Binder design against a CheW-like domain-containing protein

The target is a CheW-like domain-containing protein from Gemmatimonadota, and the sequence shown may be a single domain of it. The site consists mainly of loop and strand residues, with a small contribution from a helix near the C-terminus.

Target sequence: MSDARVVRLLVFRVGQLVCAAEADRVREILPRLAPTRIPGAPPVVAGLMNVRGTLVTVVEGWRALRQPPPPAEAGEGAGGSGTTVLLEVDGGKKVLGFTVDEVVDLLSVGGEALERRQALPGIDPTLVRAVGRRAGQLFVVLDTDALLTPILSS

The starting design is a 90-residue helical minibinder: SIREAAREALELILQYGYPFFDEVMELLDEVFGGGGYTLEQLERFRRALDRIMEENRDQFESEEEFRQYRELFEQLYEILRSEIEEAESQ

This is the structural model for those sequences.
Amino acid sequence: MSDARVVRLLVFRVGQLVCAAEADRVREILPRLAPTRIPGAPPVVAGLMNVRGTLVTVVEGWRALRQPPPPAEAGEGAGGSGTTVLLEVDGGKKVLGFTVDEVVDLLSVGGEALERRQALPGIDPTLVRAVGRRAGQLFVVLDTDALLTPILSS
Amino acid sequence: SIREAAREALELILQYGYPFFDEVMELLDEVFGGGGYTLEQLERFRRALDRIMEENRDQFESEEEFRQYRELFEQLYEILRSEIEEAESQ
């Protein structure tokens, strides 16, 4: 019989894309802070951020997911400050900062409600672990371990 | 751990950096590869890195780029120094 385990998901938005990560992989949620740039790094690497004495590599979520940039505060009005989600990657051995436009929800779903490995238009399929629906809206469960590949390979 | 995160940050900086930073990799293993490190070891690493940067100053794109690297390495140094001081206070 199928295992009806509940999967807890942090749901967030990056550009026009509604995404999720397993809550067990989320270490912390922080306001967006300006990381220190690394000379020579590709734009998807926002830089390094000091989190209570630990240096964390920060990835620009909109660049990694090929989404429109978040609105500039000065040019877009009193919009939201972004959020940096600290994600456990590499089997829990590393922590990566991942910037998102907003955190939307904490959702619990049965594991069988998620469809694995779907190709979606405009999304790198290597970043997709599964797809789910929330009130009729698709969301993409990100493969957090795959986020390291753009940093290490680019 | 703070030490492992600092090593990973340094490796990332070196990955995107100049080939002359490759000389630092063996020193990295000497300071970060053992069970612990001392302020003396950390200072020796800092001096070696400073020397490598000064010896290759003319290879940087600009003085601004040189200062950006120096700022990053200073942040790493201060984090590691604070870790040693915290450990010694326990």

At the start, the binder's helix 1 places I2 against target G53, A9 against L48 and L55, L12 against T57, and I13 against I38 and L48. In the following loop, binder Y16 lies on target G40, A41 and P42. From helix 4, binder Y69 meets target P39, L72 meets T36, and both L76 and I79 meet L55.

All structures and binding effects here are computed predictions, not measurements.

Step 1. The edit is E8→K in binder helix 1, where the glutamate only grazes target K94. Predicted affinity falls far below that of the running best, which is the starting design. The variant cannot be placed on the target with confidence. Repulsion between the new lysine and K94 is a possible cause, though so light a contact hardly explains so large a loss.

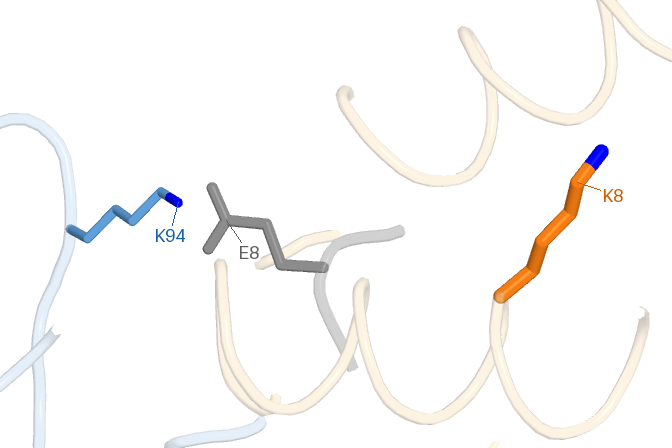
E8→K near target K94, with the variant laid onto the earlier design's pose, the old side chain in gray, the new one in orange and the target in blue. Throughout, dashed lines are the polar contacts of just the one model drawn; only those that persist from model to model count as bonds in the text.

Step 2. Y16→T, Y69→V and I79→L are made together. Binder Y16 covers target G40, A41 and P42 and hydrogen-bonds to the backbone of I151, while Y69 rests on target P39 and I79 on target L55. These edits are expected to weaken the complex greatly, and they are dropped. No reliable binding mode emerges. Small branched side chains probably cannot cover the target's prolines as aromatic rings do, but no single edit can be blamed.

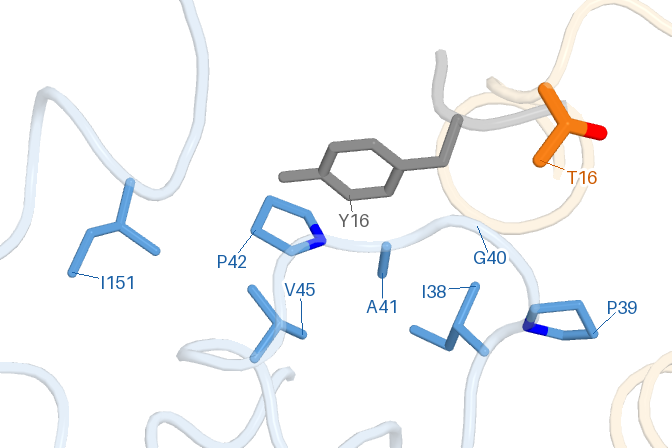
Y16→T with target I38 through P42, V45 and I151.

Step 3. Q68→H replaces a glutamine of binder helix 4 that lightly brushes target P39. Modelled with the target, the variant appears to be a much weaker binder, so the starting design stays. Its placement is uncertain. A rigid ring may fit poorly beside target R37 and P39, but the contacts do not account for the size of the effect.

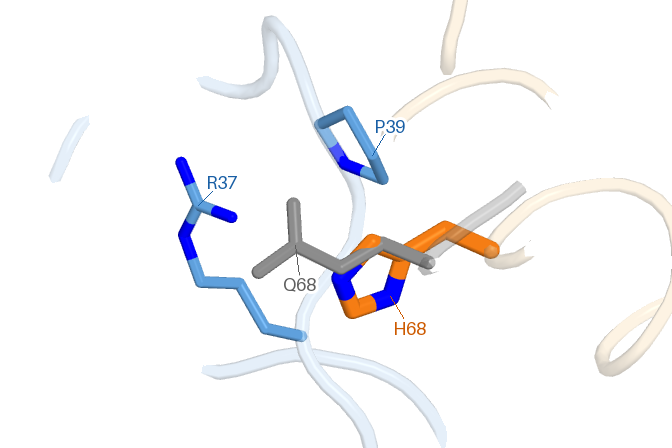
Q68→H with target R37 and P39.

Step 4. L12→W, Q15→Y and Y16→L alter binder helix 1 and the loop after it. L12 lies against target T57, Q15 has no lasting contact, and Y16 engages target G40 through P42 and I151. Computed affinity drops sharply relative to the running best, and the edits are discarded. The model finds no dependable arrangement for the pair. Tryptophan may crowd position 12, or leucine may be a poor substitute for the ring and hydroxyl at 16.

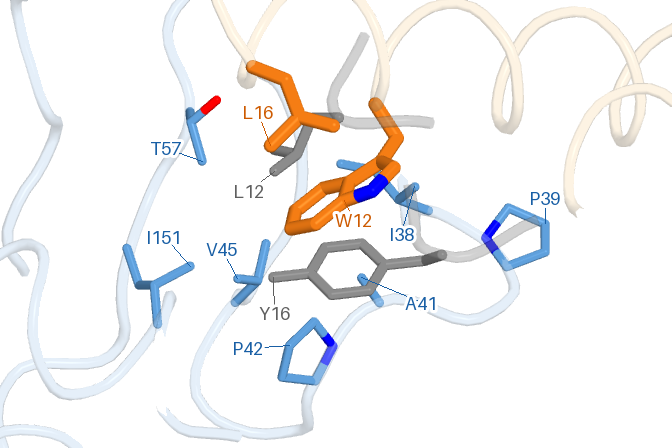
L12→W and Y16→L with target I38, P39, A41, P42, V45, T57 and I151.

Step 5. Q75→M changes a residue of binder helix 4 that just reaches target T36. The edit is expected to strengthen the complex, and the variant becomes the running best. M75 packs against target L55. Elsewhere on the helix, E65 and Q68 settle onto target P39, and E71 onto target T36. A flexible nonpolar side chain likely suits the leucine better than an amide does, and it may help seat the whole helix.

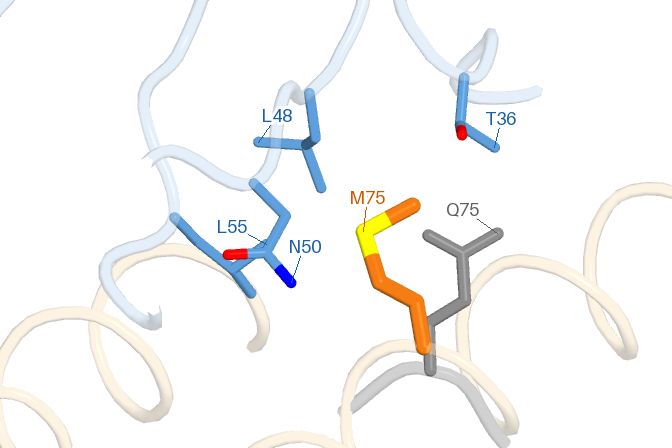
Q75→M with target T36, L48, N50 and L55.

Step 6. Y16→K changes only the binder's loop tyrosine, which sits on target G40, A41 and P42 and hydrogen-bonds to the I151 backbone. In the model the variant seems a far weaker binder, and it is set aside. It has no well-defined position on the target. This single edit points to Y16 as an anchor, probably because its flat ring covers the target loop in a way that a charged, flexible chain cannot.

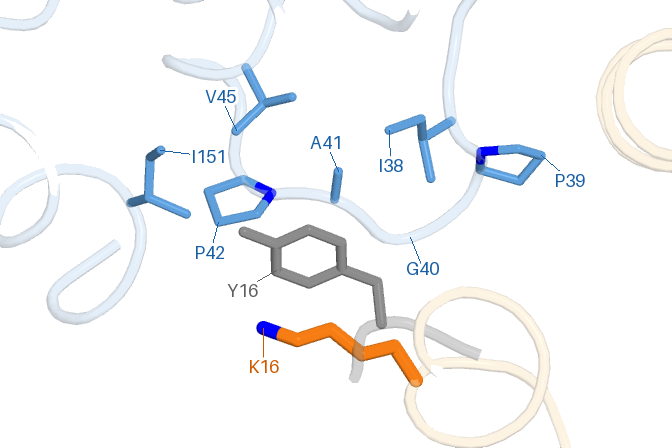
Y16→K with target I38 through P42, V45 and I151.

Step 7. A6→D in binder helix 1 comes with E71→Y and L72→Y in helix 4. A6 skims target L55, E71 rests on target T36, and L72 contacts target T36 and I38. Predicted affinity is much lower than for the running best, so none is kept. The binder shifts: D6 hydrogen-bonds to the L55 backbone, Y72 hydrogen-bonds to T36 and packs against T36, L48 and L55, and Y71 scarcely reaches N50 and G53. Binder L10, Y16 and Y18 gain contacts, but I2 leaves target G53, L12 leaves I38 and E65 leaves P39. The larger side chains may force a poorer fit that new hydrogen bonds cannot offset.

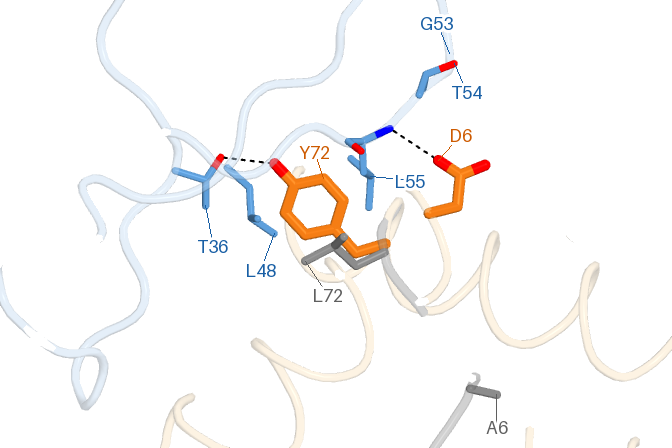
L72→Y and A6→D with target T36, L48, G53, T54 and L55, the old binder laid onto the new pose.

Step 8. The binder edits are A9→I and L12→A in helix 1 and L39→E in helix 3. A9 touches target L48 and L55, L12 touches target I38, T57 and I151, and L39 makes no regular contact. The combination is expected to weaken the complex severely and is not carried forward. The variant docks in no convincing way. Branched isoleucine may crowd position 9 while alanine leaves a gap at 12, and an effect of L39→E on the fold cannot be excluded.

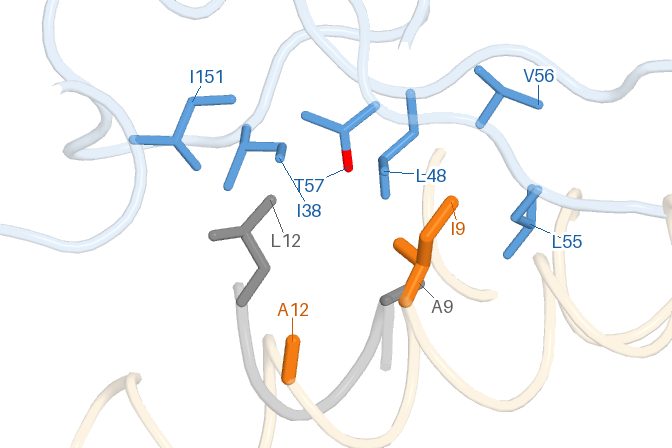
L12→A and A9→I with target I38, L48, L55, V56, T57 and I151, the variant laid onto the earlier design's pose.

Step 9. Q68→D replaces the helix 4 glutamine, which in the running best lies against target P39. The modelled variant appears to bind more strongly and becomes the running best. D68 keeps the P39 contact and adds a salt bridge to target R37, the likely source of the gain. Other packing rearranges: binder L12 trades target I38 for L48, I13 gains L55 and Y16 gains I38, while I2 loses G53 and A9 loses L48.

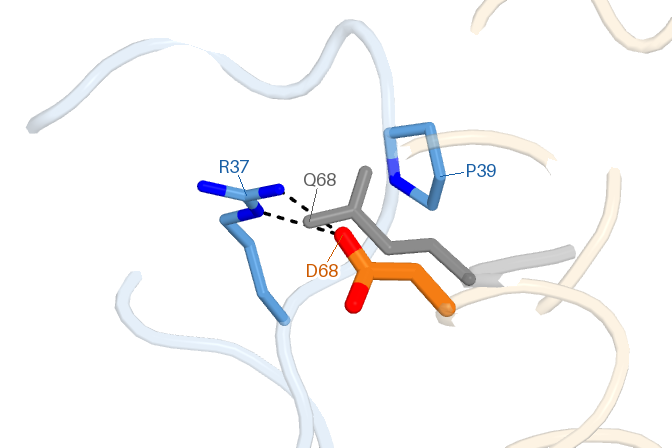
Q68→D with target R37 and P39.

Step 10. Q15→R alters a position in binder helix 1 with no consistent target contact. Predicted affinity decreases relative to the running best, and the glutamine stays. R15 makes only glancing contact with target I151, L152 and S154, and binder I13 comes away from target L55. The arginine seems to gain too little to make up for the lost nonpolar packing.

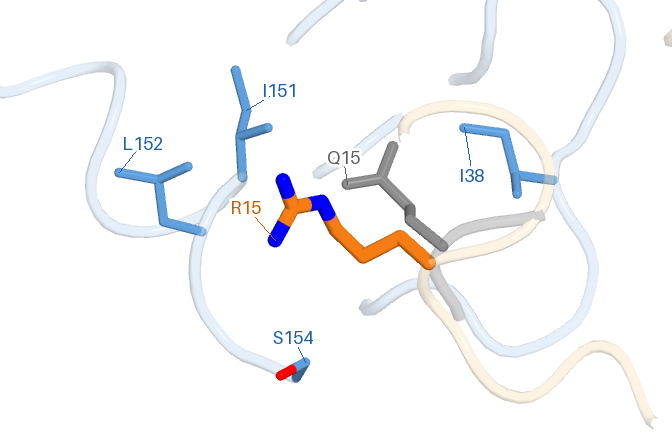
Q15→R with target I38, I151, L152 and S154.

Step 11. E61→P falls in a binder loop, at a residue with no lasting hold on the target. The edit is expected to leave the complex about as stable as before, and it is not adopted. The proline makes no steady contact either, which suggests that the loop tolerates a stiffer backbone without affecting the interface.

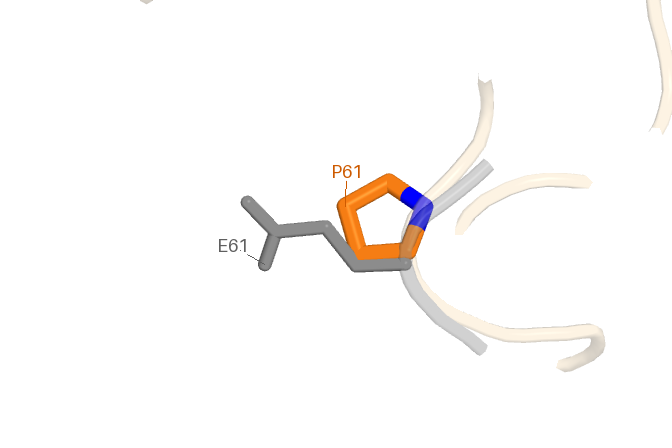
E61→P, with no target residue close enough to be drawn.

Step 12. Q15→R is now combined with F21→A in binder helix 2 and E65→D in helix 4. Of the old residues, only E65 steadily touches the target, at P39. Modelled in the complex, the variant seems to bind about as well as the running best, which is retained. R15 hydrogen-bonds to the backbone of target L152, A21 stays out of the interface, and D65 keeps P39 while forming a salt bridge with target R37. That bridge may offset the cost of Q15→R seen in step 10, although the arginine's own contacts also differ here.

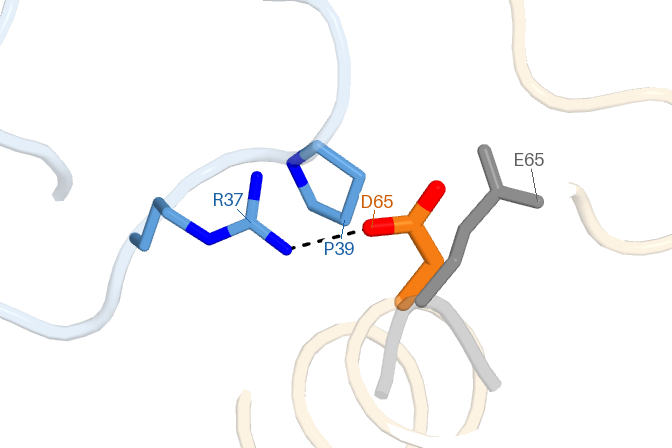
E65→D with target R37 and P39.

Step 13. D68→E lengthens the binder side chain that pairs with target R37 and rests on P39. Computed affinity roughly matches the running best, so D68 remains. E68 preserves both interactions and also lies along R37. With glutamine and histidine both predicted to do worse here, negative charge appears to matter more than exact length.

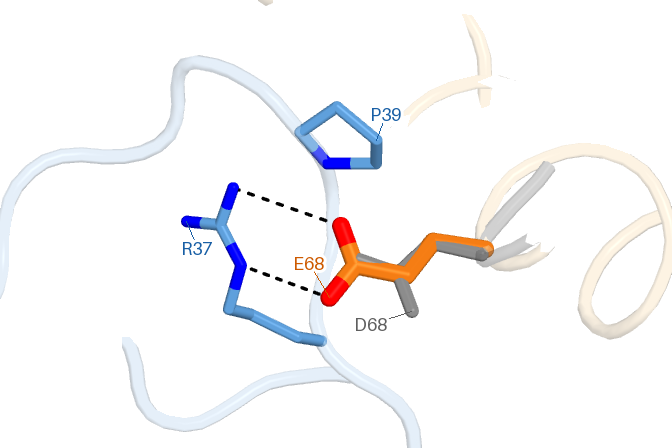
D68→E with target R37 and P39.

Step 14. L12→Y replaces a leucine of binder helix 1 that now packs against target L48 and L55. The edit is expected to weaken the complex and is dropped. Y12 touches the same residues, but binder A9 and I13 lose target L55, and binder I79 loses target G53. The larger ring probably props its neighbours away from the surface.

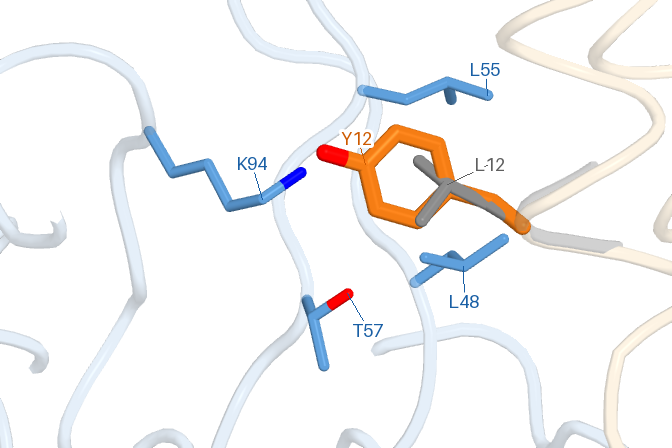
L12→Y with target L48, L55, T57 and K94.

Step 15. A9→Q in binder helix 1 is made with E65→D and S89→A in helix 4. A9 sits on target L55, E65 sits on target P39, and S89 has no stable contact. The modelled variant seems a stronger binder and becomes the running best. Q9 still packs against L55 and also hydrogen-bonds to its backbone. D65 keeps P39 and adds a salt bridge to target R37, while A89 remains outside the interface. Either new polar interaction could contribute, but this step does not separate the three edits.

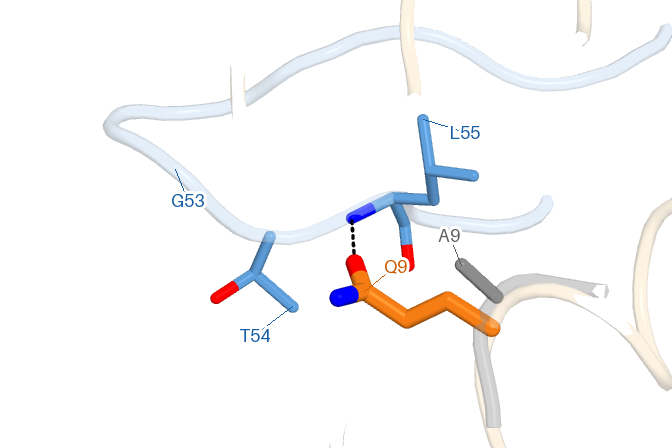
A9→Q with target G53, T54 and L55.

The best design overall comes from step 15 and carries A9→Q, E65→D, Q68→D, Q75→M and S89→A. It is predicted to bind far better than the starting design, and its interface is modelled with confidence.

Final sequence: SIREAAREQLELILQYGYPFFDEVMELLDEVFGGGGYTLEQLERFRRALDRIMEENRDQFESEEDFRDYRELFEMLYEILRSEIEEAEAQ

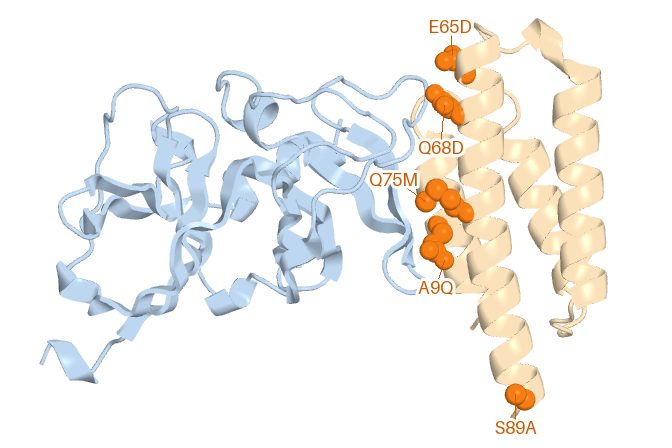
The whole final complex, with the target in pale blue, the binder in pale orange and the side chains that differ from the start as orange spheres.

What this target wants from a binder

The predictions favor nonpolar packing centered on target L55. Binder L12, I13, M75 and I79 surround it, and L72 extends the patch to target T36, I38 and L48. Methionine is preferred over glutamine at 75, and leucine over tyrosine at 12. Polar side chains fit alongside this patch, with binder Q9 hydrogen-bonding to the L55 backbone and E71 to T36, though neither is tested alone.

Along the target loop from R37 to P42, the predictions favor aromatic rings and acids. Binder Y16 covers target I38 and G40 through P42, and binder Y69 rests on P39. Binder E64, D65 and D68 form salt bridges with R37. The evidence for an acid is clearest at 68, where aspartate and glutamate serve about equally.

The predictions disfavor every variant tried that lacks Y16, as well as lysine at 8, histidine at 68 and, on its own, arginine at 15. Tryptophan or alanine at 12 and tyrosines at 71 and 72 also warrant caution, though they appear only in combinations. A new contact is worth judging against the packing it displaces, especially around target L55 and P39.